# Editing a minibinder against a DUF4160 protein

The target is a bacterial DUF4160 domain-containing protein.

Target sequence: MPELCRFLGIIIQMYFNDHMPPHFHAIYNDLEGIFELSTFQMLEGNLPARVKGLVIEWATLHKQELIDNWNSLTKTGMYKKIAPLV

Starting binder: MKLEDLTERQQQLFFQVIQARDAMIDKRGRARRLKRKGNAPGNVNFARRQHRRYRRWFHQGRRRLRAALLQ

Backbone model:
């Protein structure tokens, strides 16, 4: 299961499909948001504003690692864990 | 059948099918857990939509892989 990171009660997952632009999922308790890799806009879902801000802060720090994981998932099914937001 | 006998394209399709299966199972489980908890209908419906999304992707992936293996 491609769980990339956990921090502050947030779980970051990445699942490839080609019906959406490159993206990742952020899960917080019973809520989920889907974020586009290129813009960090939330394409679908609902997250509290504070959680969304934390996800964007984390994603900004690790953008290249997110892109690398998207590419490796599509090509080899492999991925690397990413450091959490501290 | 061994992965080393597949073309690069066939290997990519195989990995996509496995990932789609794992995503489908994960989102199905999440939807079931949220429903059992009596969660808000919107949260349950979102999880169900994700399950259907990856179920469709899984079946499309299987069709693509099957077609590629017949070439």
């Amino acid at each position: 299961m491609p769980e990339l990171c956990r921090f502050l009660g947030i779980i970051i997952q990445m699942y490839f499909n080609d019906h959406m632009p490159p993206h990742f999922h952020a899960i917080y308790n019973d809520l989920e948001g889907i974020f586009e890799l290129s813009t960090f806009q939330m394409l679908e879902g609902n997250l509290p504003a504070r959680v969304k801000g934390l996800v964007i802060e984390w994603a900004t720090l690790h953008k290249q690692e997110l892109i690398d994981n998207w590419n490796s998932l599509t090509k080899t099914g492999m991925y690397k864990k990413i450091a959490p937001l501290v | 059948m061994k992965l080393e006998d597949l073309t690069e394209r066939q290997q990519q399709l195989f990995f996509q099918v496995i990932q789609a299966r794992d995503a489908m199972i994960d989102k199905r489980g999440r939807a079931r857990r949220l429903k059992r908890k009596g969660n808000a209908p919107g949260n349950v419906n979102f999880a169900r939509r994700q399950h259907r999304r990856y179920r469709r992707w899984f079946h499309q992936g299987r069709r693509r892989l099957r077609a590629a293996l017949l070439q």

Every structure and binding effect described here is computed, not measured.

## The acidic patch and the F16 loop

What does K37D+F46Q do to the starting binder?

Prediction: Predicted affinity falls. Binder K37 forms a salt bridge with target D30, which the like-charged aspartate gives up. Binder F46 lies across target E32, I34, E44 and G45, whereas glutamine reaches only E32. Either loss could be responsible. The start remains the template, the best design so far, on which the next edits are made.

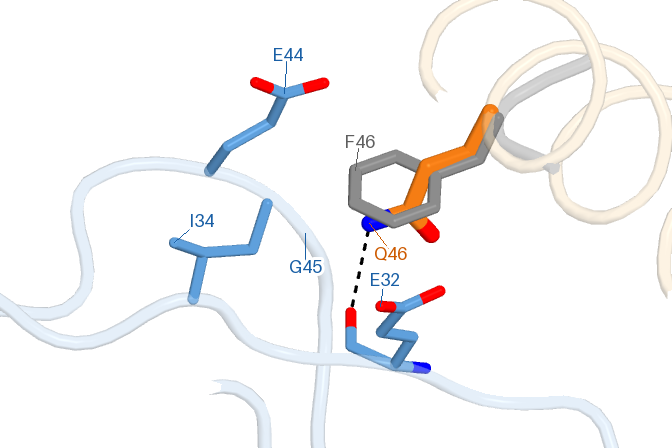
F46Q beside target E32, I34, E44 and G45, with the old side chain gray, the new one orange and target residues blue. Throughout, dashed lines are the polar contacts of just the one model drawn; some don't hold up in repeat predictions, and the text doesn't count them.

How does Q60L, in the binder's second helix, compare?

Prediction: Predicted binding is essentially unchanged. Leucine only grazes target H19, so the hydrogen bond glutamine makes there seems to add little. The template stays.

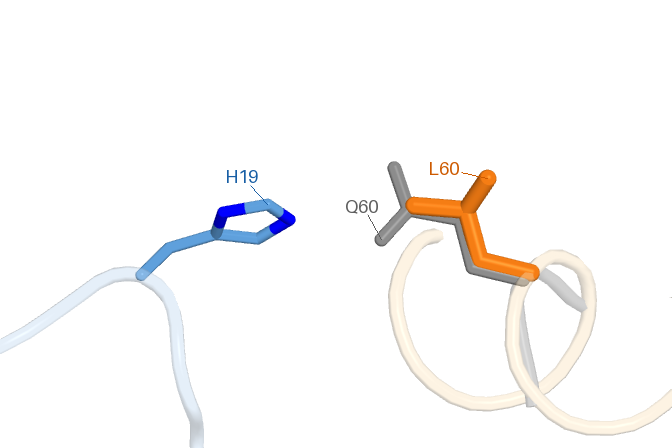
Q60L beside target H19.

What about Q16K+L34G in the first helix?

Prediction: Predicted affinity falls sharply. In the template, binder Q16 rests against target F16 and binder L34 against target D30. The variant cannot be placed reliably on the target. Glycine may loosen the helix, or lysine may sit poorly by the aromatic ring.

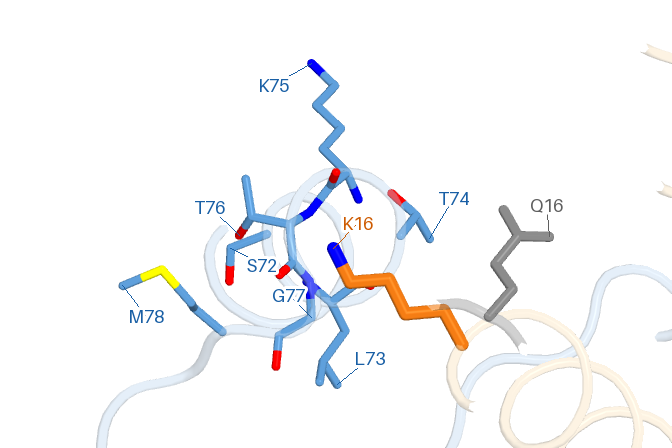
Q16K laid onto the template's pose, with target S72 through M78.

Does Q11R+Q50L make a difference?

Prediction: Predicted binding is improved, and this becomes the template. Binder position 11 has no lasting contact before or after. Binder L50 trades glutamine's hydrogen bond to target E44 for a light touch on E32 and I34, while binder Q19 gains a hydrogen bond to the target's F16 backbone. Leucine may suit the nonpolar I34, but neither edit can be credited alone.

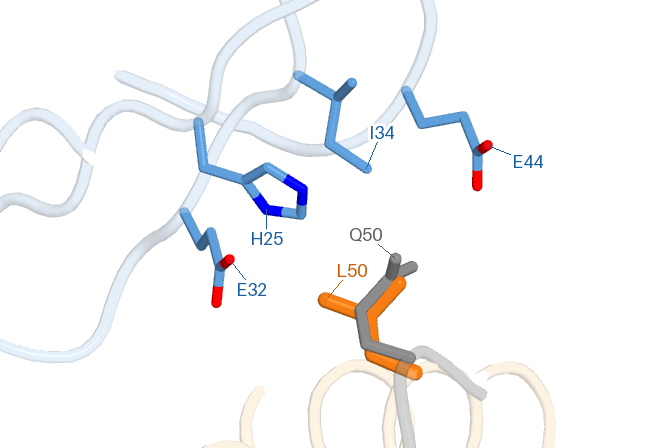
Q50L among target H25, E32, I34 and E44.

## Around target Y15 and D30

What happens with D22I in the first helix?

Prediction: Predicted affinity holds about level. Isoleucine leans on target Y15, which aspartate only brushes, but binder Q19 loses its hydrogen bonds to the target backbone. The changes may cancel, and the edit is not kept.

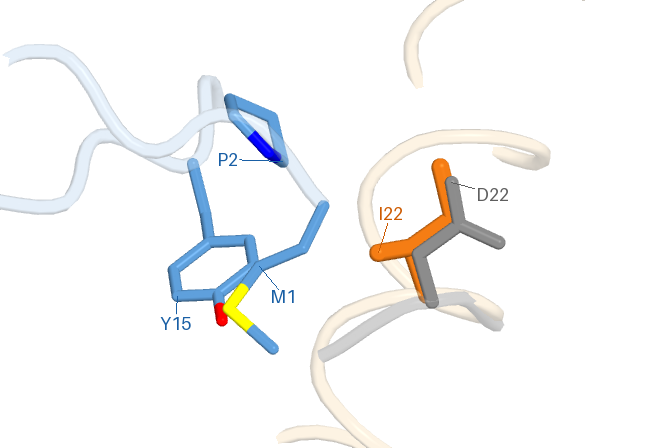
D22I near target M1, P2 and Y15.

How does R30H fare, farther along that helix?

Prediction: The edit is expected to hurt. Binder R30 hydrogen-bonds to the backbone of target N29, D30 and L31 and pairs with the charge of E32. Histidine holds only D30, probably because it is shorter and mostly neutral.

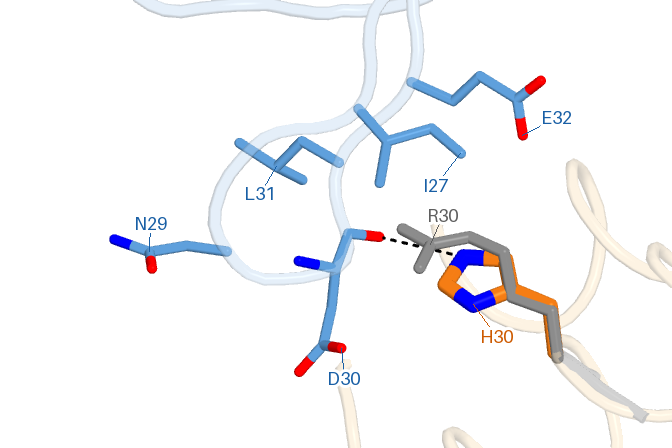
R30H with target I27 and N29 through E32.

And N39A, in the loop between the binder's helices?

Prediction: Predicted affinity rises, and the edit joins the template. Alanine drops asparagine's hydrogen bond to target D30 but still touches it, and binder N43 now meets D30 too. A smaller side chain may let this region settle closer.

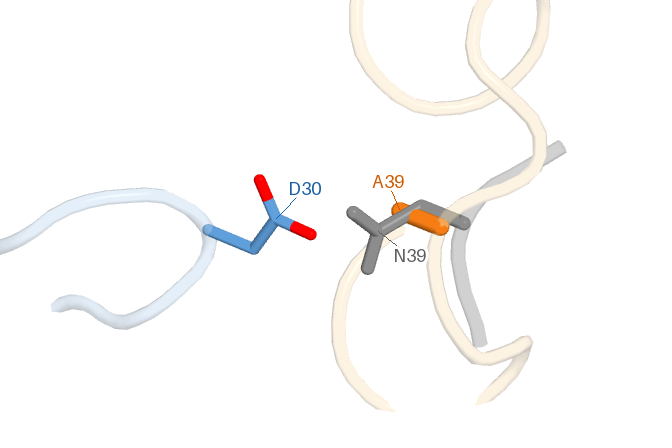
N39A beside target D30.

## The target loop from Y15 to D18

What does R64L do near the end of the second helix?

Prediction: Predicted binding is greatly reduced. Leucine cannot make arginine's salt bridge to target D18, and no dependable bound arrangement emerges. This template appears to rely on that charge pair.

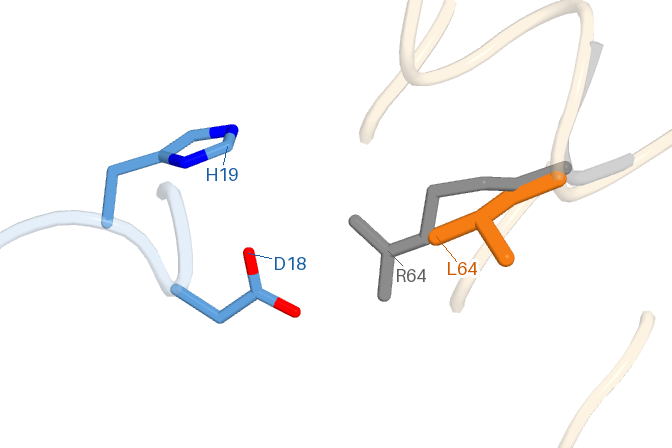
R64L laid onto the template's pose, near target D18 and H19.

How does Q12R+Q16A+Q19S, along one face of the first helix, turn out?

Prediction: Predicted affinity is higher, making this the new template. Where glutamine only skims target T74, binder R12 contacts target F16 and T74 and takes over the D18 salt bridge from binder R64. Binder A16 and S19 stay against target F16, with serine keeping the backbone hydrogen bond there but letting go of target L73. Binder D22 and D26 gain contact with target Y15. Smaller side chains may allow a closer fit, though the edits are only tested together.

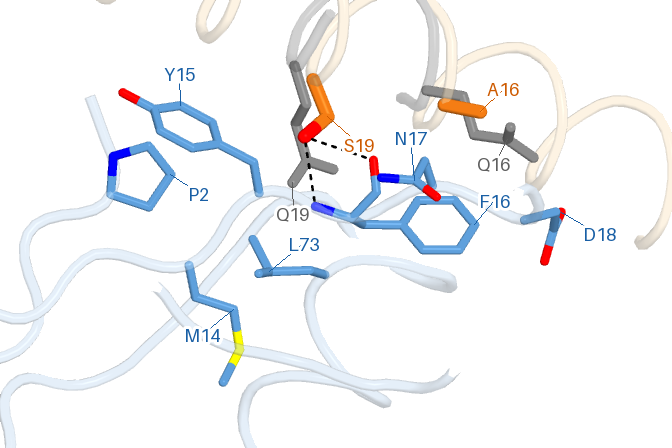
Q19S and Q16A near target Y15, F16, D18 and L73.

What follows from R11D+D26L+Y54T?

Prediction: Predicted affinity is far lower. Binder L26 still touches target M1 but cannot make aspartate's hydrogen bonds to target Q13 and Y15. Binder T54 loses tyrosine's packing and hydrogen bond with target H25, and binder position 11 loses a faint touch on target T74 and K75. The missing polar contacts are a plausible cause.

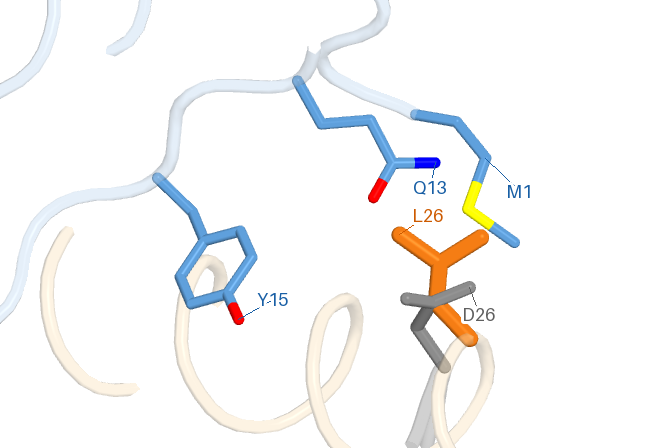
D26L with target M1, Q13 and Y15.

## The edges of the interface

Does R11V+L34F+A39G shift anything?

Prediction: Predicted binding is reduced. Binder V11, like arginine, only skims target T74 and K75. At target D30, binder F34 keeps leucine's contact, while G39 nearly loses alanine's. Binder D26 also loses its hydrogen bonds to target Q13 and Y15, so added bulk or a floppier loop may disturb the fit farther away.

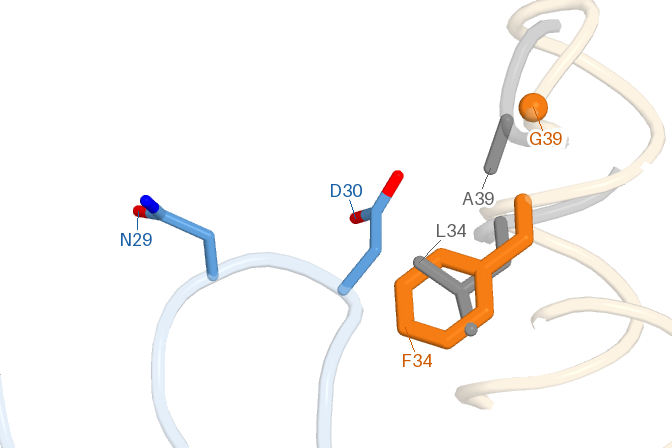
L34F and A39G near target N29 and D30.

What does Q60L do on this template?

Prediction: Predicted affinity is much the same. Both side chains only graze target H19, leaving little to gain or lose. The edit is not kept.

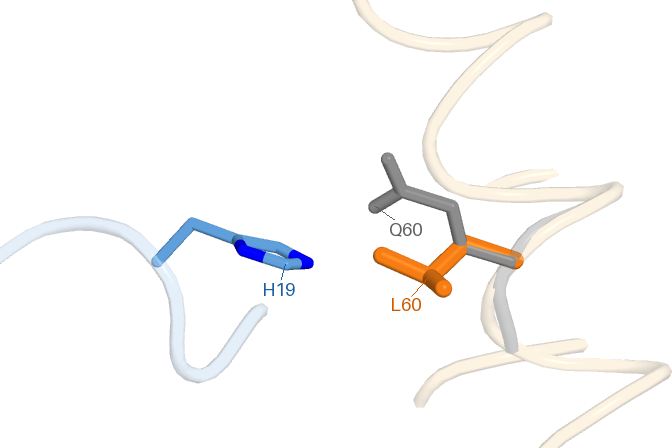
Q60L next to target H19.

How about R12L?

Prediction: Predicted binding is about unchanged, and the template keeps arginine. Leucine touches target F16 and D18 without a salt bridge, but binder R64 resumes pairing with D18, which may compensate.

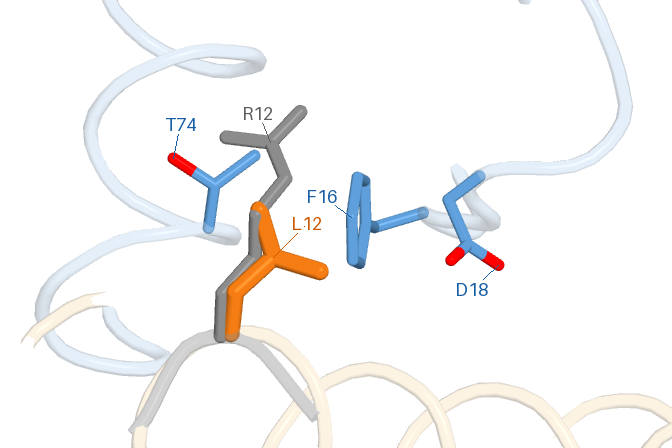
R12L with target F16, D18 and T74.

Does L65F, late in the second helix, matter?

Prediction: It is expected neither to help nor to hurt. Neither side chain makes lasting contact with the target, and leucine stays.

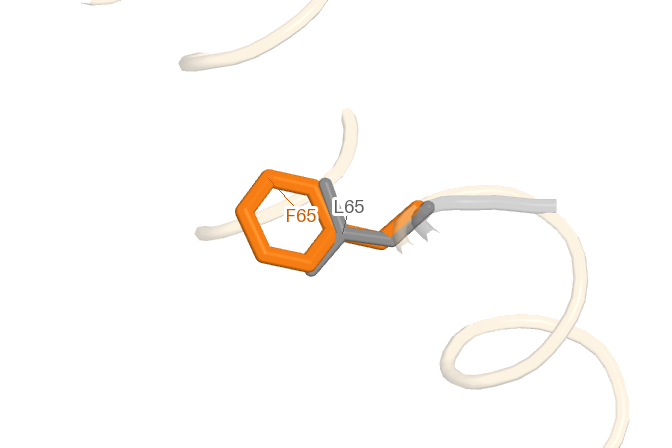
L65F, with no target residue near enough to draw.

And nearby R62A?

Prediction: Predicted affinity hardly moves. Neither arginine nor alanine engages the target steadily here, and the template stands.

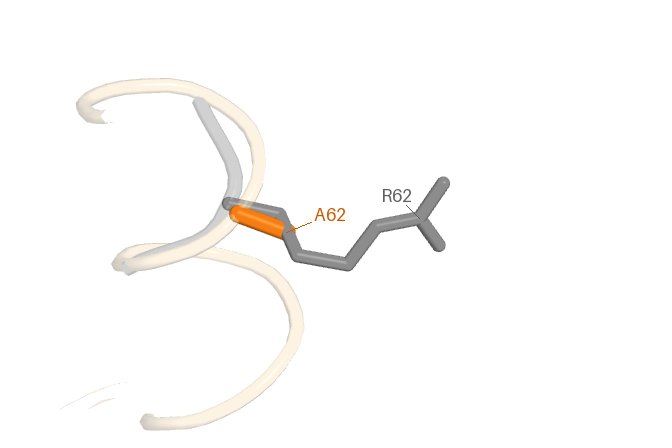
R62A, with no target residue in drawing range.

## The binder's aromatic contacts

What comes of A16M+N43W+W57P?

Prediction: This design is inferior by the computed score. Binder M16 adds target D18 to its F16 contact, and binder W43 spreads from target D30 to L31, E32, G45 and N46. However, binder W57 covers target N17, H19 and M20, while proline reaches only N17 and may bend the helix. Binder R12 also loses its salt bridge. These costs seem to outweigh the extra contact.

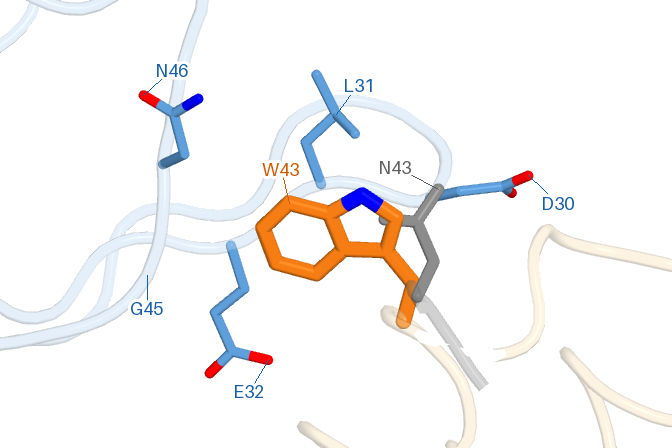
N43W with target D30, L31, E32, G45 and N46.

Where does R12I+N43L+W57N land?

Prediction: Predicted affinity falls steeply. Binder I12 keeps target T74 but loses F16 and the D18 salt bridge. Binder N57 hydrogen-bonds to target N17 but leaves H19 and M20. Binder L43 adds target L31 to its D30 contact, apparently too little to offset the lost ring and charge.

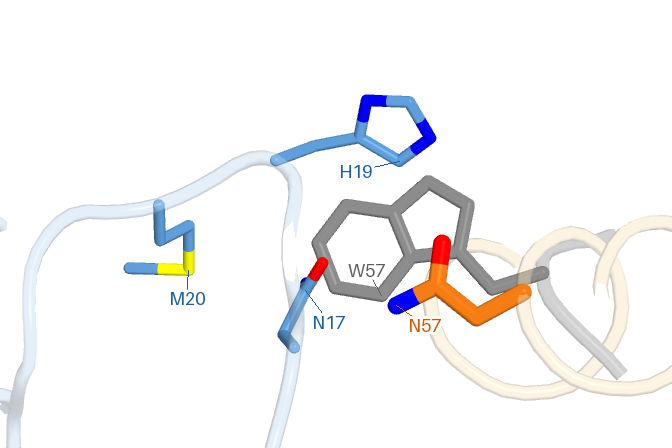
W57N beside target N17, H19 and M20.

What is the effect of F15V+A23I+F46M?

Prediction: The combination is expected to hurt badly. Binder F15 lies against target K75, T76 and G77, a region the short valine scarcely reaches. Binder I23 still meets target Y15, and binder M46 keeps target E32, E44 and G45, but binder R12 loses its salt bridge. Poor reach at position 15 is a plausible cause, though it is not isolated.

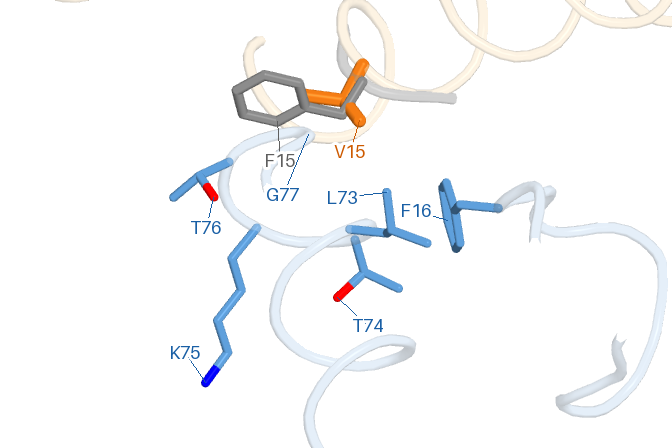
F15V with target F16 and L73 through G77.

How does F15L+K27R compare?

Prediction: Predicted binding is roughly unchanged, so the template stays. Binder L15 retains target K75, T76 and G77, suggesting that reach matters more here than an aromatic ring. Binder R27 keeps lysine's links to target Q13 and E32 and adds a hydrogen bond to H25, while binder Y54 loses its packing against that histidine.

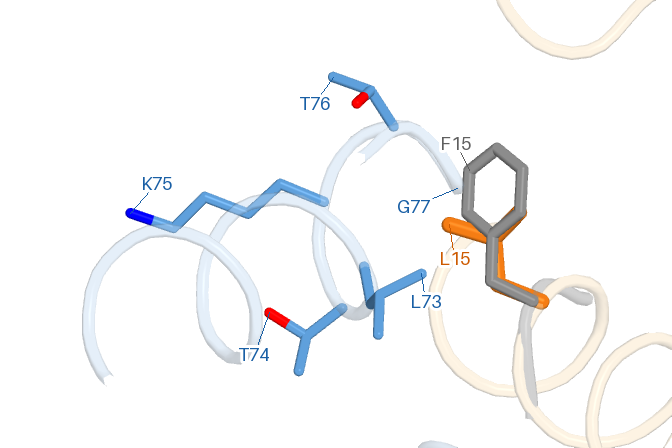
F15L with target L73 through G77.

## What the target wants from a binder

The best design overall carries Q11R+Q12R+Q16A+Q19S+N39A+Q50L. Its predicted affinity is far higher than the start's, and its interface is modelled with confidence.

Final binder: MKLEDLTERQRRLFFAVISARDAMIDKRGRARRLKRKGAAPGNVNFARRLHRRYRRWFHQGRRRLRAALLQ

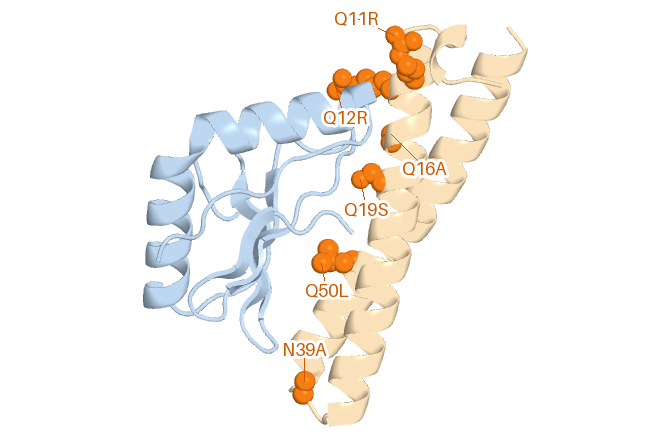
The final complex, with the target pale blue, the binder pale orange and side chains that differ from the start as orange spheres.

The predictions favor positive charge facing the target's acidic residues: binder K27 and R30 at target E32, K37 at D30, and R53 at E44. Target D18 also appears to want an arginine partner, from binder position 12 or 64. Single edits give the clearest support for arginine at 30, and at 64 when position 12 is glutamine.

They also favor large side chains at binder positions 15, 46, 54 and 57: phenylalanine or leucine at 15, phenylalanine at 46, tyrosine at 54 and tryptophan at 57. Aspartate suits position 26, where it hydrogen-bonds to target Q13 and Y15, and leucine suits 50, beside target I34. Small residues do well at binder positions 16, 19 and 39. Apart from alanine at 39, these preferences come from combined edits and are less certain.

The predictions weigh against placing an acid opposite target D30, leaving target D18 unpaired, swapping the binder's contacting aromatics for short side chains, and putting glycine at 34 or 39 or proline at 57. The edits tried at binder positions 22, 60, 62 and 65 make little predicted difference.